Engineer: What chemical problem does this site pose? The target is an NlpC/P60 domain-containing protein from Burkholderiales, and the binder is a 63-residue helical minibinder.

Analyst: It mixes charges and grease at close quarters. The target offers basic Arg52, Arg53, Arg80 and Arg122, acidic Asp54, Glu61 and Asp63, and among them Tyr56, Met59, Val60, Trp65 and Tyr126. A binder has to pair the charges and cover the greasy surface without stranding polar groups. Every structure and binding effect here is computed from models; none has been tested at the bench.

Engineer: These are the two starting sequences, and the starting design is the first incumbent.

Target: MNATDANRYIGLPWRSGARGPDAFDCWGLLAWVQVHHFGVALPDLPSFLDDRRDLYQAMVETDRWRVVPTAFHGCGVLLRGGDRPHVGVYLEIDSGGVLHAQEGSGVVWTELRNLKRMGYPRASWYRL

Starting binder: MSPDRERIIELYEALIEYLKSLGFDEEDRREAEEYLDYLIEKHPDDPEKIRDRFLRLLEILRN

Computed backbone of the complex, before any changes:
């Protein structure tokens, strides 16, 4: 997955429960990118992910989230320290960053060095 | 009180004690405790599932 691929997602709308291709929530974008660009299929979860507990429930139920000490291209990301936990995918594009679908903003690219300033002071990396 | 409910109370206390031993910061500890309450609400008759799901979350959140 390269910058041209990532750019095609940026600006797509966020919608609760959306799993693509025209709109995503945070889990939907991650699952879409994993299967279409990295060959990793996440199990389907019909759950509504607006509550922080629903997101944690989804991560627990899929049983695929294996914490790793260092980010790598295509790894899952859990962003904490804001209003609620949020997931995305890390991409080694330019200086590295997170592609994620954010309520109110849609699909955005947040550079790794800007995560704290953008409200995500705690990031964790996962092999899926 | 049913036997499963008494078991869940004992499990809750053990899991809270275990959580406190792991050195999470206060915000992460509160989130984990909130999730434990959620599990008890969802699975009031299944202490094994409550324990398994909670321990999986702690693995996901650890530093």

Engineer: The first mutant is p.Tyr38Trp+p.Leu61Asp. Binder Tyr38, on helix 2, lies against target Arg53 and Gln57 and hydrogen-bonds to Asp54. Binder Leu61, on helix 3, covers target Tyr56 and Arg80. Should this pair be considered a gain-of-binding variant?

Analyst: No, it is predicted to lose binding, by a wide margin, and the incumbent stays. The model cannot place the mutant reliably, so there are no new contacts to read. An acid replacing a greasy leucine beside Tyr56 is a plausible cause, but the two substitutions are not separated.

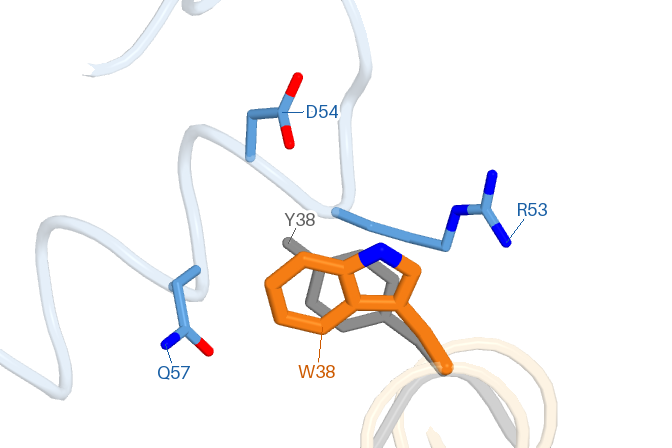
p.Tyr38Trp laid onto the earlier design's pose, near target Arg53, Asp54 and Gln57, with the old side chain gray, the new one orange and target residues blue. These views use one predicted model apiece and draw its polar contacts as dashes; some don't hold up in repeat predictions, and the text doesn't count them.

Engineer: Next is p.Glu27Gln+p.Tyr38Leu, both on helix 2. Binder Glu27 only grazes target Gly81 and Gly82; Tyr38 has the contacts just described. Is this mutant better, worse, or the same as the incumbent for binding the target?

Analyst: The same, as predicted, so the incumbent stays. Leu38 keeps target Arg53 but loses Gln57 and the hydrogen bond to Asp54. Gln27 rests on Gly81, and binder Arg56 gains a hydrogen bond to the backbone of Trp65. Those gains may offset the lost polar contact.

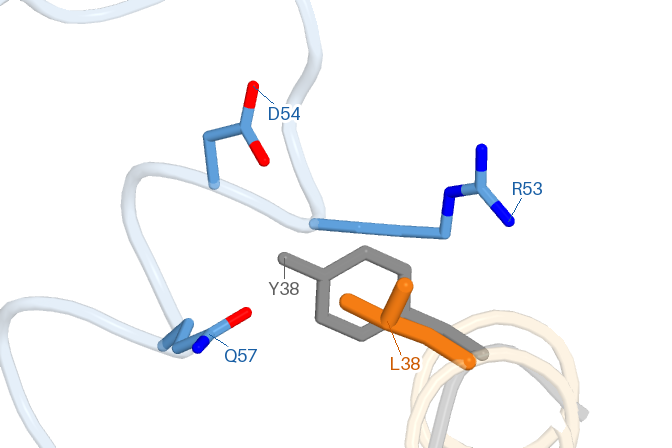
p.Tyr38Leu with target Arg53, Asp54 and Gln57.

Engineer: Describe the change in predicted affinity resulting from p.Glu34Trp+p.Arg56Gln. Binder Glu34, on helix 2, forms a salt bridge with target Arg52 and lies on Arg53. Binder Arg56, on helix 3, covers Val60 and forms a salt bridge with Asp63.

Analyst: Predicted affinity falls, and the incumbent stays. The mutant's placement is too uncertain to give new contacts. Both substitutions remove a charge that faces an opposite charge on the target, which probably hurts, though their shares cannot be divided.

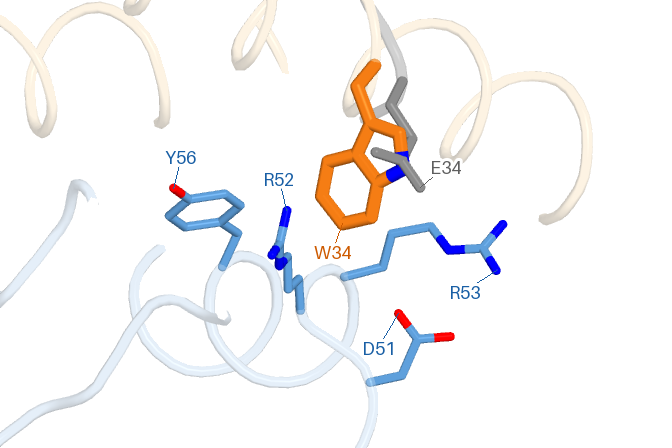
p.Glu34Trp with target Asp51, Arg52, Arg53 and Tyr56.

Engineer: Now p.Arg53Tyr+p.Arg62Lys. Binder Arg53, on helix 3, covers target Val60 and pairs with Glu61. Binder Arg62, in the end loop, only brushes Val67. Should this be considered a gain-of-binding variant?

Analyst: Yes, it is predicted to gain binding, and this mutant becomes the incumbent. Tyr53 spreads over target Gln57, Val60 and Glu61, while Lys62 still only brushes Val67. Binder Arg56 gains a hydrogen bond to the backbone of Val60, though Glu31 loses its salt bridge with Arg52. The aromatic ring's broader cover may outweigh the lost charge pair.

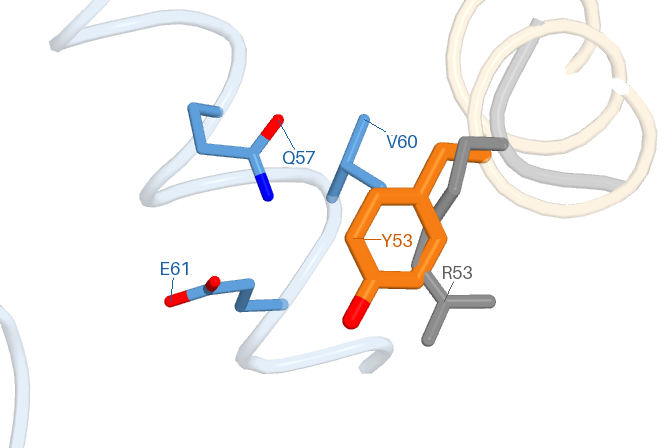
p.Arg53Tyr with target Gln57, Val60 and Glu61.

Engineer: On that background, consider p.Glu27Arg+p.Glu31Lys, on helix 2. Binder Glu27 now forms a salt bridge with target Arg122, and Glu31 hydrogen-bonds to Tyr56 and rests against it. Is the mutant better, worse, or the same?

Analyst: Much worse, by prediction; the incumbent stays. No dependable placement emerges. The likely reason is charge: two acids become bases on a side of the target that carries Arg52, Arg80 and Arg122. Which reversal matters more is unresolved.

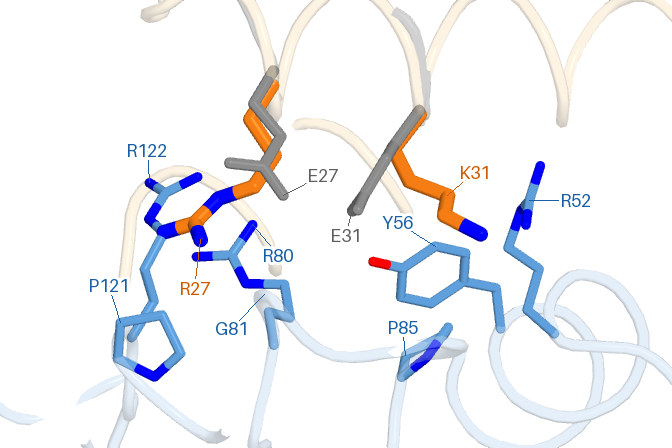
p.Glu27Arg and p.Glu31Lys laid onto the earlier design's pose, near target Arg52, Tyr56, Arg80 and Arg122.

Engineer: Describe the change in predicted affinity resulting from p.Tyr35Phe. Binder Tyr35, on helix 2, lies over target Tyr56, Gln57 and Val60 and hydrogen-bonds to Gln57.

Analyst: Predicted affinity rises, and the mutant becomes the incumbent. Phe35 covers the same three residues without the hydrogen bond. Binder Leu57 and Ile60 lose their contact with Val60, so the contact list alone does not explain the gain. Perhaps the hydroxyl costs more to bury in this greasy spot than its hydrogen bond returns.

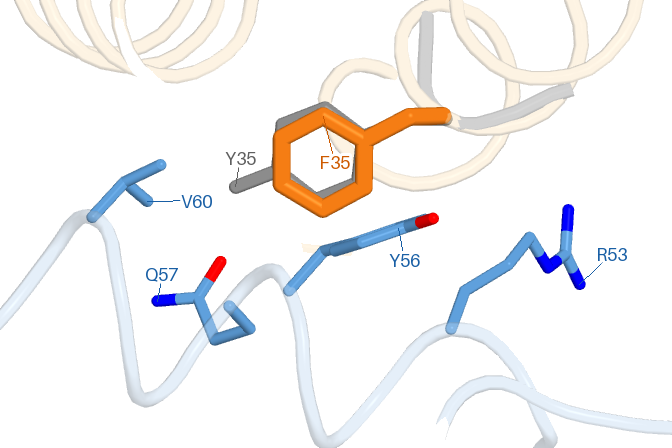
p.Tyr35Phe with target Arg53, Tyr56, Gln57 and Val60.

Engineer: What about restoring the original residue with p.Tyr53Arg? In the incumbent, binder Tyr53 covers target Gln57, Val60 and Glu61. Should this be considered a gain-of-binding variant?

Analyst: No, it is predicted to lose binding, and Tyr53 stays in the incumbent. Arg53 recovers the salt bridge with Glu61 and keeps Val60, but gives up Gln57. Binder Leu57 and Ile60 regain Val60, yet that is not enough. This single substitution supports tyrosine over arginine here, probably for its aromatic cover.

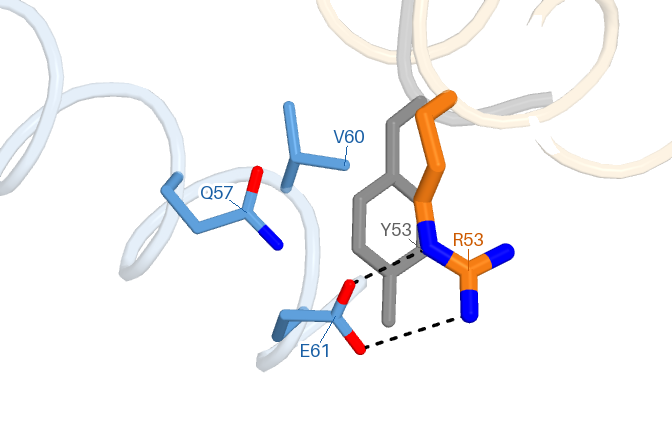
p.Tyr53Arg with target Gln57, Val60 and Glu61.

Engineer: Next, p.Glu34Asp+p.Lys42Arg, both on helix 2. Binder Glu34 forms a salt bridge with target Arg52; Lys42 has no steady contact with the target. Can you tell me whether this mutant is better, worse, or the same?

Analyst: Better, by prediction, and it becomes the incumbent. Asp34 switches partner, forming a salt bridge with target Arg53 and lying against it, while its backbone hydrogen-bonds to the same residue. Arg42 forms a new salt bridge with Asp54. Two well-matched charge pairs are a reasonable explanation, but the substitutions arrive together and share the credit.

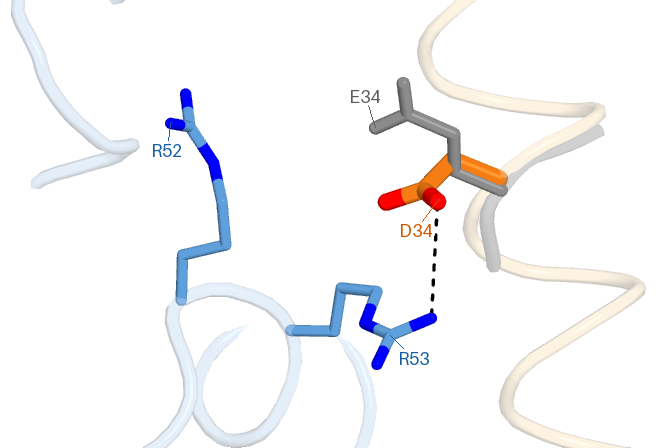
p.Glu34Asp with target Arg52 and Arg53.

Engineer: Describe the change in predicted affinity resulting from p.Phe35Ala. Binder Phe35 covers target Tyr56, Gln57 and Val60.

Analyst: Predicted affinity falls steeply, and the incumbent stays. Ala35 merely grazes target Arg53. Binder His43 picks up a hydrogen bond to Gln57 and Leu57 reaches Val60, but Asp34 loses its backbone hydrogen bond. The small methyl group probably leaves greasy surface uncovered.

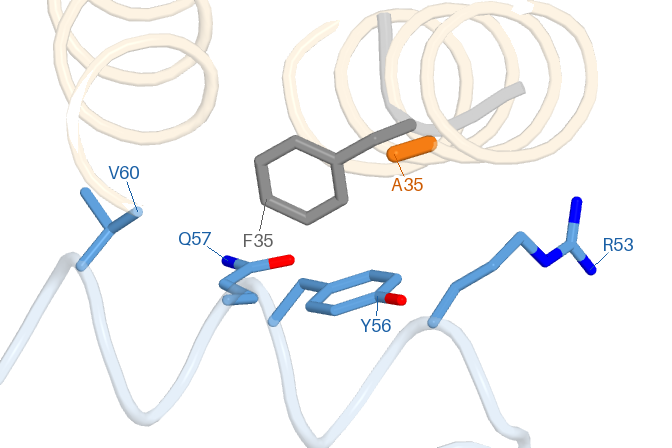
p.Phe35Ala with target Arg53, Tyr56, Gln57 and Val60.

Engineer: Should p.Asp52Arg be considered a gain-of-binding variant? Binder Asp52 is on helix 3 and has no steady contact with the target.

Analyst: No, it is predicted to lose binding; the incumbent stays. Arg52 makes no steady contact either. Elsewhere, the backbone hydrogen bond from Asp34 and the one from Arg56 to the backbone of target Val60 disappear, while Ile60 gains Val60. The contacts do not show why a change at this distance would cause those losses.

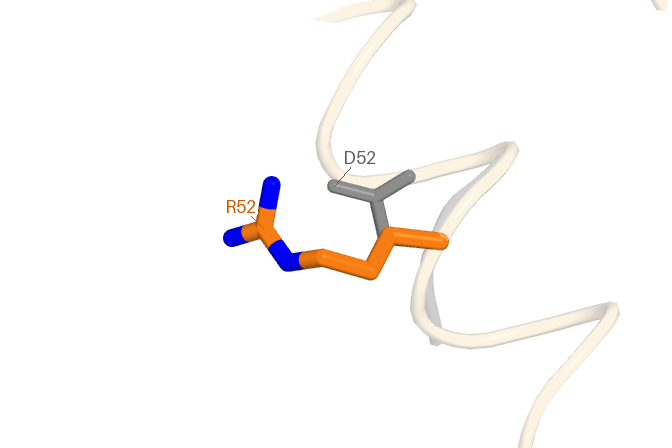
p.Asp52Arg, with no target residue close enough to be drawn.

Engineer: Now p.Arg56Phe. Binder Arg56 rests on target Val60 and Asp63, hydrogen-bonds to the backbone of Val60 and forms a salt bridge with Asp63. Is the mutant better, worse, or the same?

Analyst: Much worse, by prediction, so Arg56 stays. The binder shifts on the target. Phe56 reaches Met59 and Tyr126, but the salt bridge with Asp63 is gone, as are those of Glu27 with Arg122 and Asp34 with its arginine neighbor's backbone hydrogen bond. Greasy contact probably cannot replace the lost positive charge.

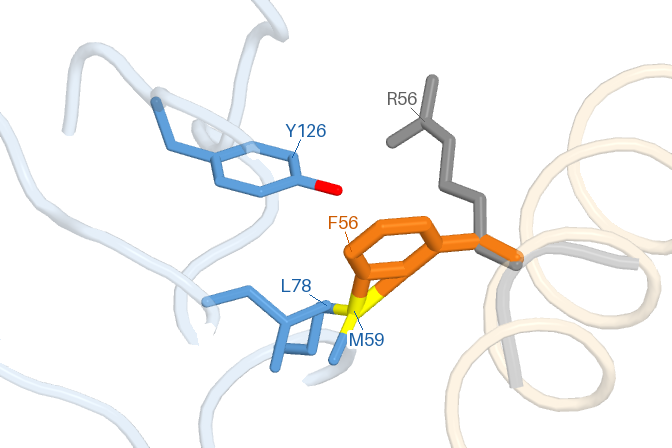
p.Arg56Phe, with the old binder laid onto the new pose, near target Met59, Leu78 and Tyr126.

Engineer: Describe the change in predicted affinity resulting from p.Arg7Glu+p.Tyr53Asp. Binder Arg7, on helix 1, makes no steady contact; Tyr53 covers target Gln57, Val60 and Glu61.

Analyst: Predicted affinity falls, and the incumbent stays. Glu7 remains out of contact. Asp53 hydrogen-bonds to Gln57 and touches Val60, but sits near Glu61 with the same negative charge. Binder Lys49 pairs with Glu61, while Arg56 loses its hydrogen bond to the backbone of Val60. Repulsion at Glu61 is a likely contributor, though the pair is not separated.

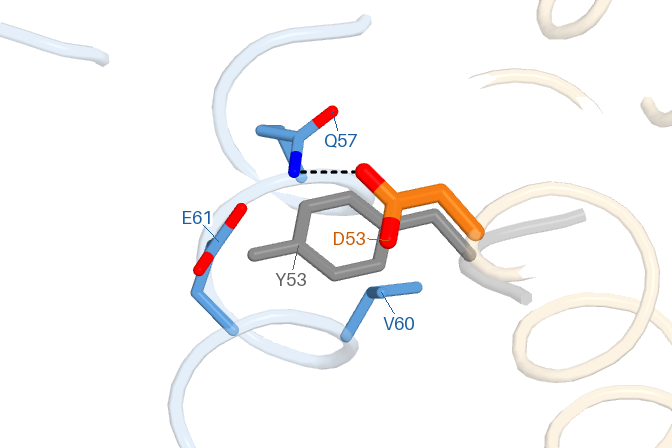
p.Tyr53Asp with target Gln57, Val60 and Glu61.

Engineer: Back to helix 3 with p.Arg56Ser, where binder Arg56 holds target Val60 and Asp63 as before. Should this be considered a gain-of-binding variant?

Analyst: No, it is predicted to lose binding, and the incumbent stays. Ser56 still touches Val60 but has no contact with Asp63. Binder His43 gains a hydrogen bond to Gln57, and Leu61 loses Tyr56. The short, uncharged side chain probably cannot replace arginine's charge pairing.

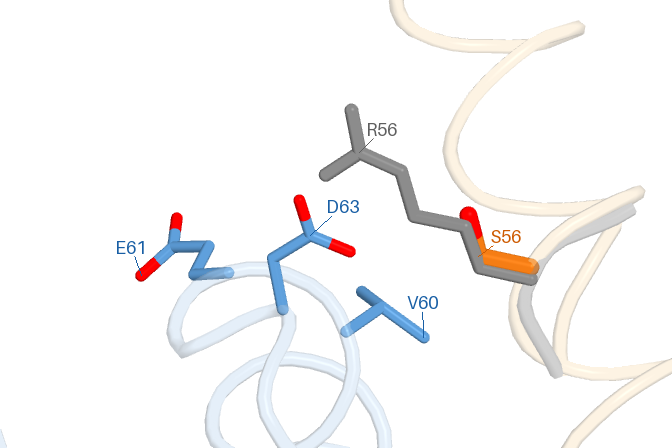
p.Arg56Ser with target Val60, Glu61 and Asp63.

Engineer: Consider p.Ile60Met+p.Leu61Ile, at the end of helix 3. Binder Ile60 rests on target Met59, Trp65 and Tyr126, and its backbone hydrogen-bonds to Tyr126. Leu61 covers Tyr56 and Arg80. Is this better, worse, or the same?

Analyst: The same, by prediction, so the incumbent stays. Met60 keeps every one of those contacts. Ile61 keeps Arg80 but loses Tyr56, while binder His43 gains a hydrogen bond to Gln57. All the exchanged side chains are greasy, which probably explains the tolerance.

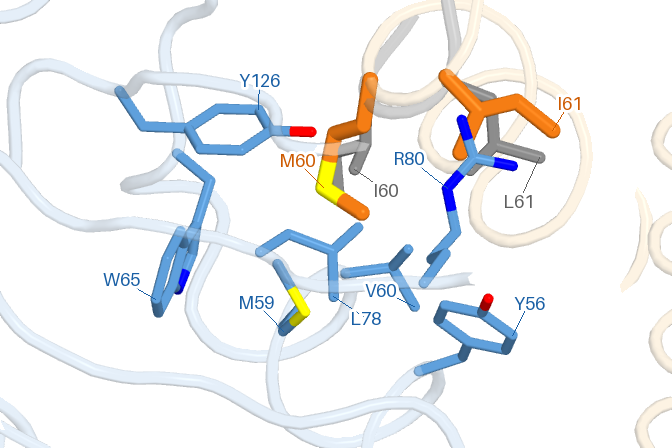
p.Ile60Met and p.Leu61Ile with target Tyr56, Met59, Trp65, Arg80 and Tyr126.

Engineer: Describe the change in predicted affinity resulting from p.Ile60Phe, starting from the same Ile60 contacts.

Analyst: Predicted affinity falls sharply; Ile60 stays. Phe60 touches target Met59, Val60, Trp65 and Val67, but loses Tyr126 and the backbone hydrogen bond to it. Asp34 and Leu61 also lose contacts, although Glu31 gains a salt bridge with Arg52. The bulky, rigid ring probably fits poorly where isoleucine or flexible methionine can settle.

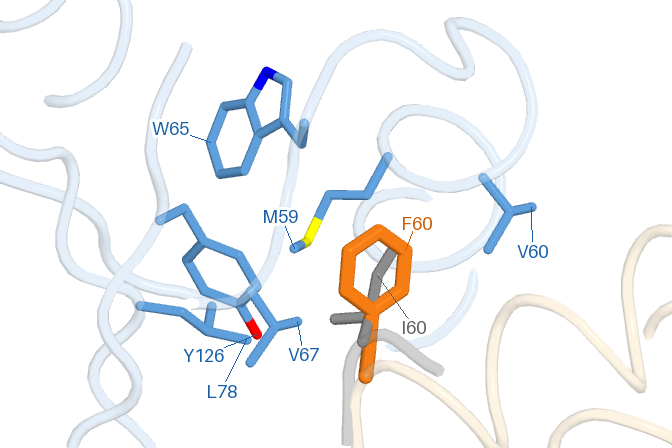
p.Ile60Phe with target Met59, Val60, Trp65, Val67 and Tyr126.

Engineer: Next, p.Asp25Ser+p.His43Tyr, both in loops. Binder Asp25 forms a salt bridge with target Arg122, and His43 lightly touches Gln57. Should this be considered a gain-of-binding variant?

Analyst: No, binding is predicted to be neutral, and the incumbent stays. Ser25 loses its contact, Glu27 also releases Arg122, and Ile60 loses Trp65 and its backbone hydrogen bond. Tyr43 hydrogen-bonds to Gln57 and lies against it. The new aromatic contact may compensate for the losses, but the pair cannot show that.

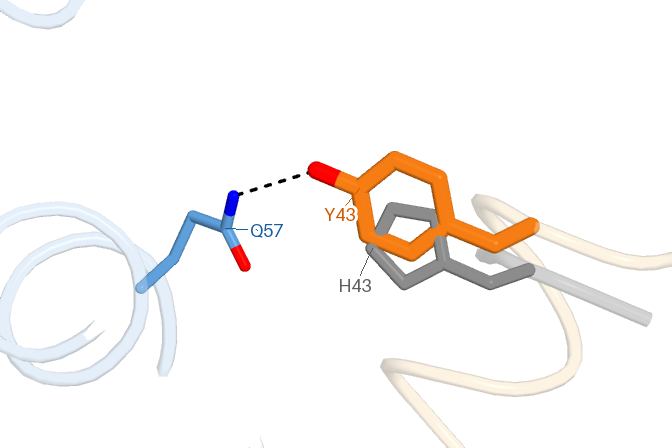
p.His43Tyr with target Gln57.

Engineer: Now two acids on helix 3: p.Tyr53Glu+p.Leu57Glu. Binder Tyr53 covers target Gln57, Val60 and Glu61, and Leu57 rests on Tyr56. Is the mutant better, worse, or the same?

Analyst: Much worse, by prediction; the incumbent stays. The model gives no trustworthy placement. Putting negative charge near Glu61 and against greasy Tyr56 and Val60 is a likely problem, with the two contributions unresolved.

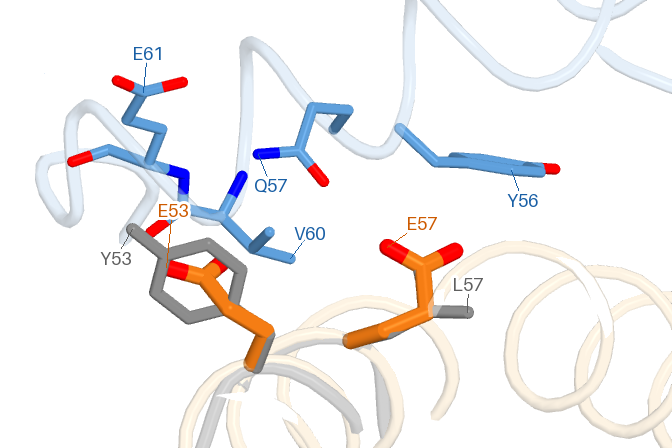
p.Tyr53Glu and p.Leu57Glu laid onto the earlier design's pose, near target Tyr56, Gln57, Val60 and Glu61.

Engineer: Describe the change in predicted affinity resulting from p.Tyr38Trp alone. In the incumbent, binder Tyr38 rests on target Asp51, Arg53 and Gln57 and hydrogen-bonds to Asp54.

Analyst: Predicted affinity falls, and Tyr38 stays. Trp38 keeps Arg53 and Gln57 but loses Asp51 and the hydrogen bond to Asp54. Binder Asp34 also loses its backbone hydrogen bond and its packing against Arg53. Tryptophan's extra bulk probably disturbs this crowded polar patch.

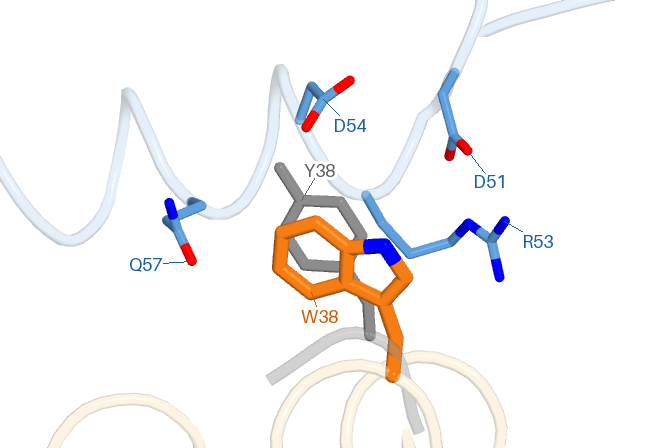
p.Tyr38Trp with target Asp51, Arg53, Asp54 and Gln57.

Engineer: Finally, p.Tyr38Leu+p.Asn63Ala. Tyr38 has the contacts just given, and binder Asn63, in the end loop, grazes target Val67 and Ser124. Should this be considered a gain-of-binding variant?

Analyst: No, it is predicted to lose binding, so the incumbent stands. Leu38 keeps only Arg53, and Ala63 rests on Val67. Asp25 and Glu27 lose their salt bridges with Arg122, and Ile60 loses Trp65. Loss of Tyr38's polar contact is a plausible contributor, but Asn63 changes too.

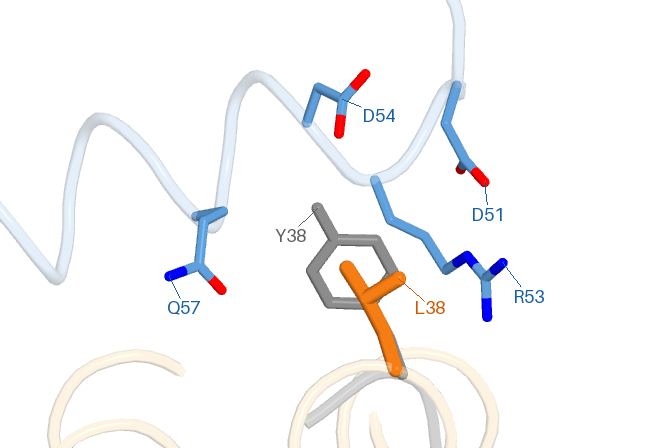
p.Tyr38Leu with target Asp51, Arg53, Asp54 and Gln57.

Engineer: Which design is best overall?

Analyst: The incumbent set by p.Glu34Asp+p.Lys42Arg. It also carries p.Tyr35Phe, p.Arg53Tyr and p.Arg62Lys, and is predicted to bind far better than the start.

Final binder: MSPDRERIIELYEALIEYLKSLGFDEEDRREAEDFLDYLIERHPDDPEKIRDYFLRLLEILKN

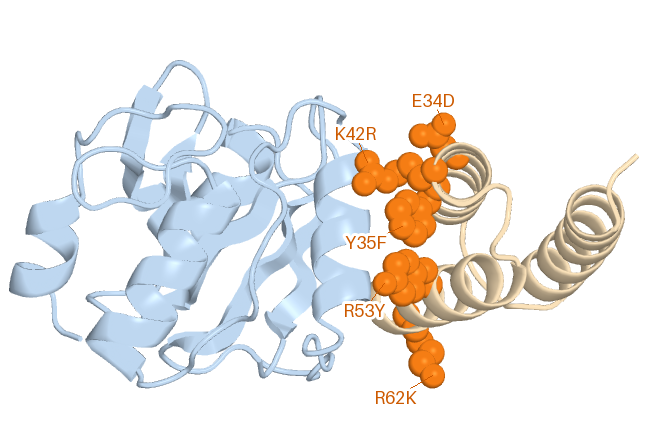
The whole final complex, with the target pale blue, the binder pale orange and the side chains that differ from the start shown as orange spheres.

Engineer: What does this target want from a binder?

Analyst: The predictions favor a greasy core framed by matched charges. At binder position 35, phenylalanine over target Tyr56, Gln57 and Val60 is preferred to tyrosine, and alanine is far too small. Position 53 favors tyrosine over arginine; the acidic versions also do poorly, though always alongside another substitution. Position 60 accepts isoleucine, and methionine in a neutral pair, but not phenylalanine. Leucine suits 57 and 61, where acids appear only in failing pairs.

Position 56 favors arginine, facing Asp63; phenylalanine and serine both lose, as does glutamine in a pair. On helix 2, Asp34 facing target Arg53 and Arg42 facing Asp54 improve the design together. Tyr38 is preferred to tryptophan, while leucine is neutral in one pair and worse in another. Acids at 27 and 31 suit the arginine-rich side, and reversing both is strongly disfavored. The Arg122 salt bridges look less critical, since one neutral pair loses those from Asp25 and Glu27.

Avoid like charges facing each other, acids against the greasy patch, and rigid bulk at position 60. Treat distant positions with care too: Asp52 touches nothing, yet arginine there is predicted to weaken binding.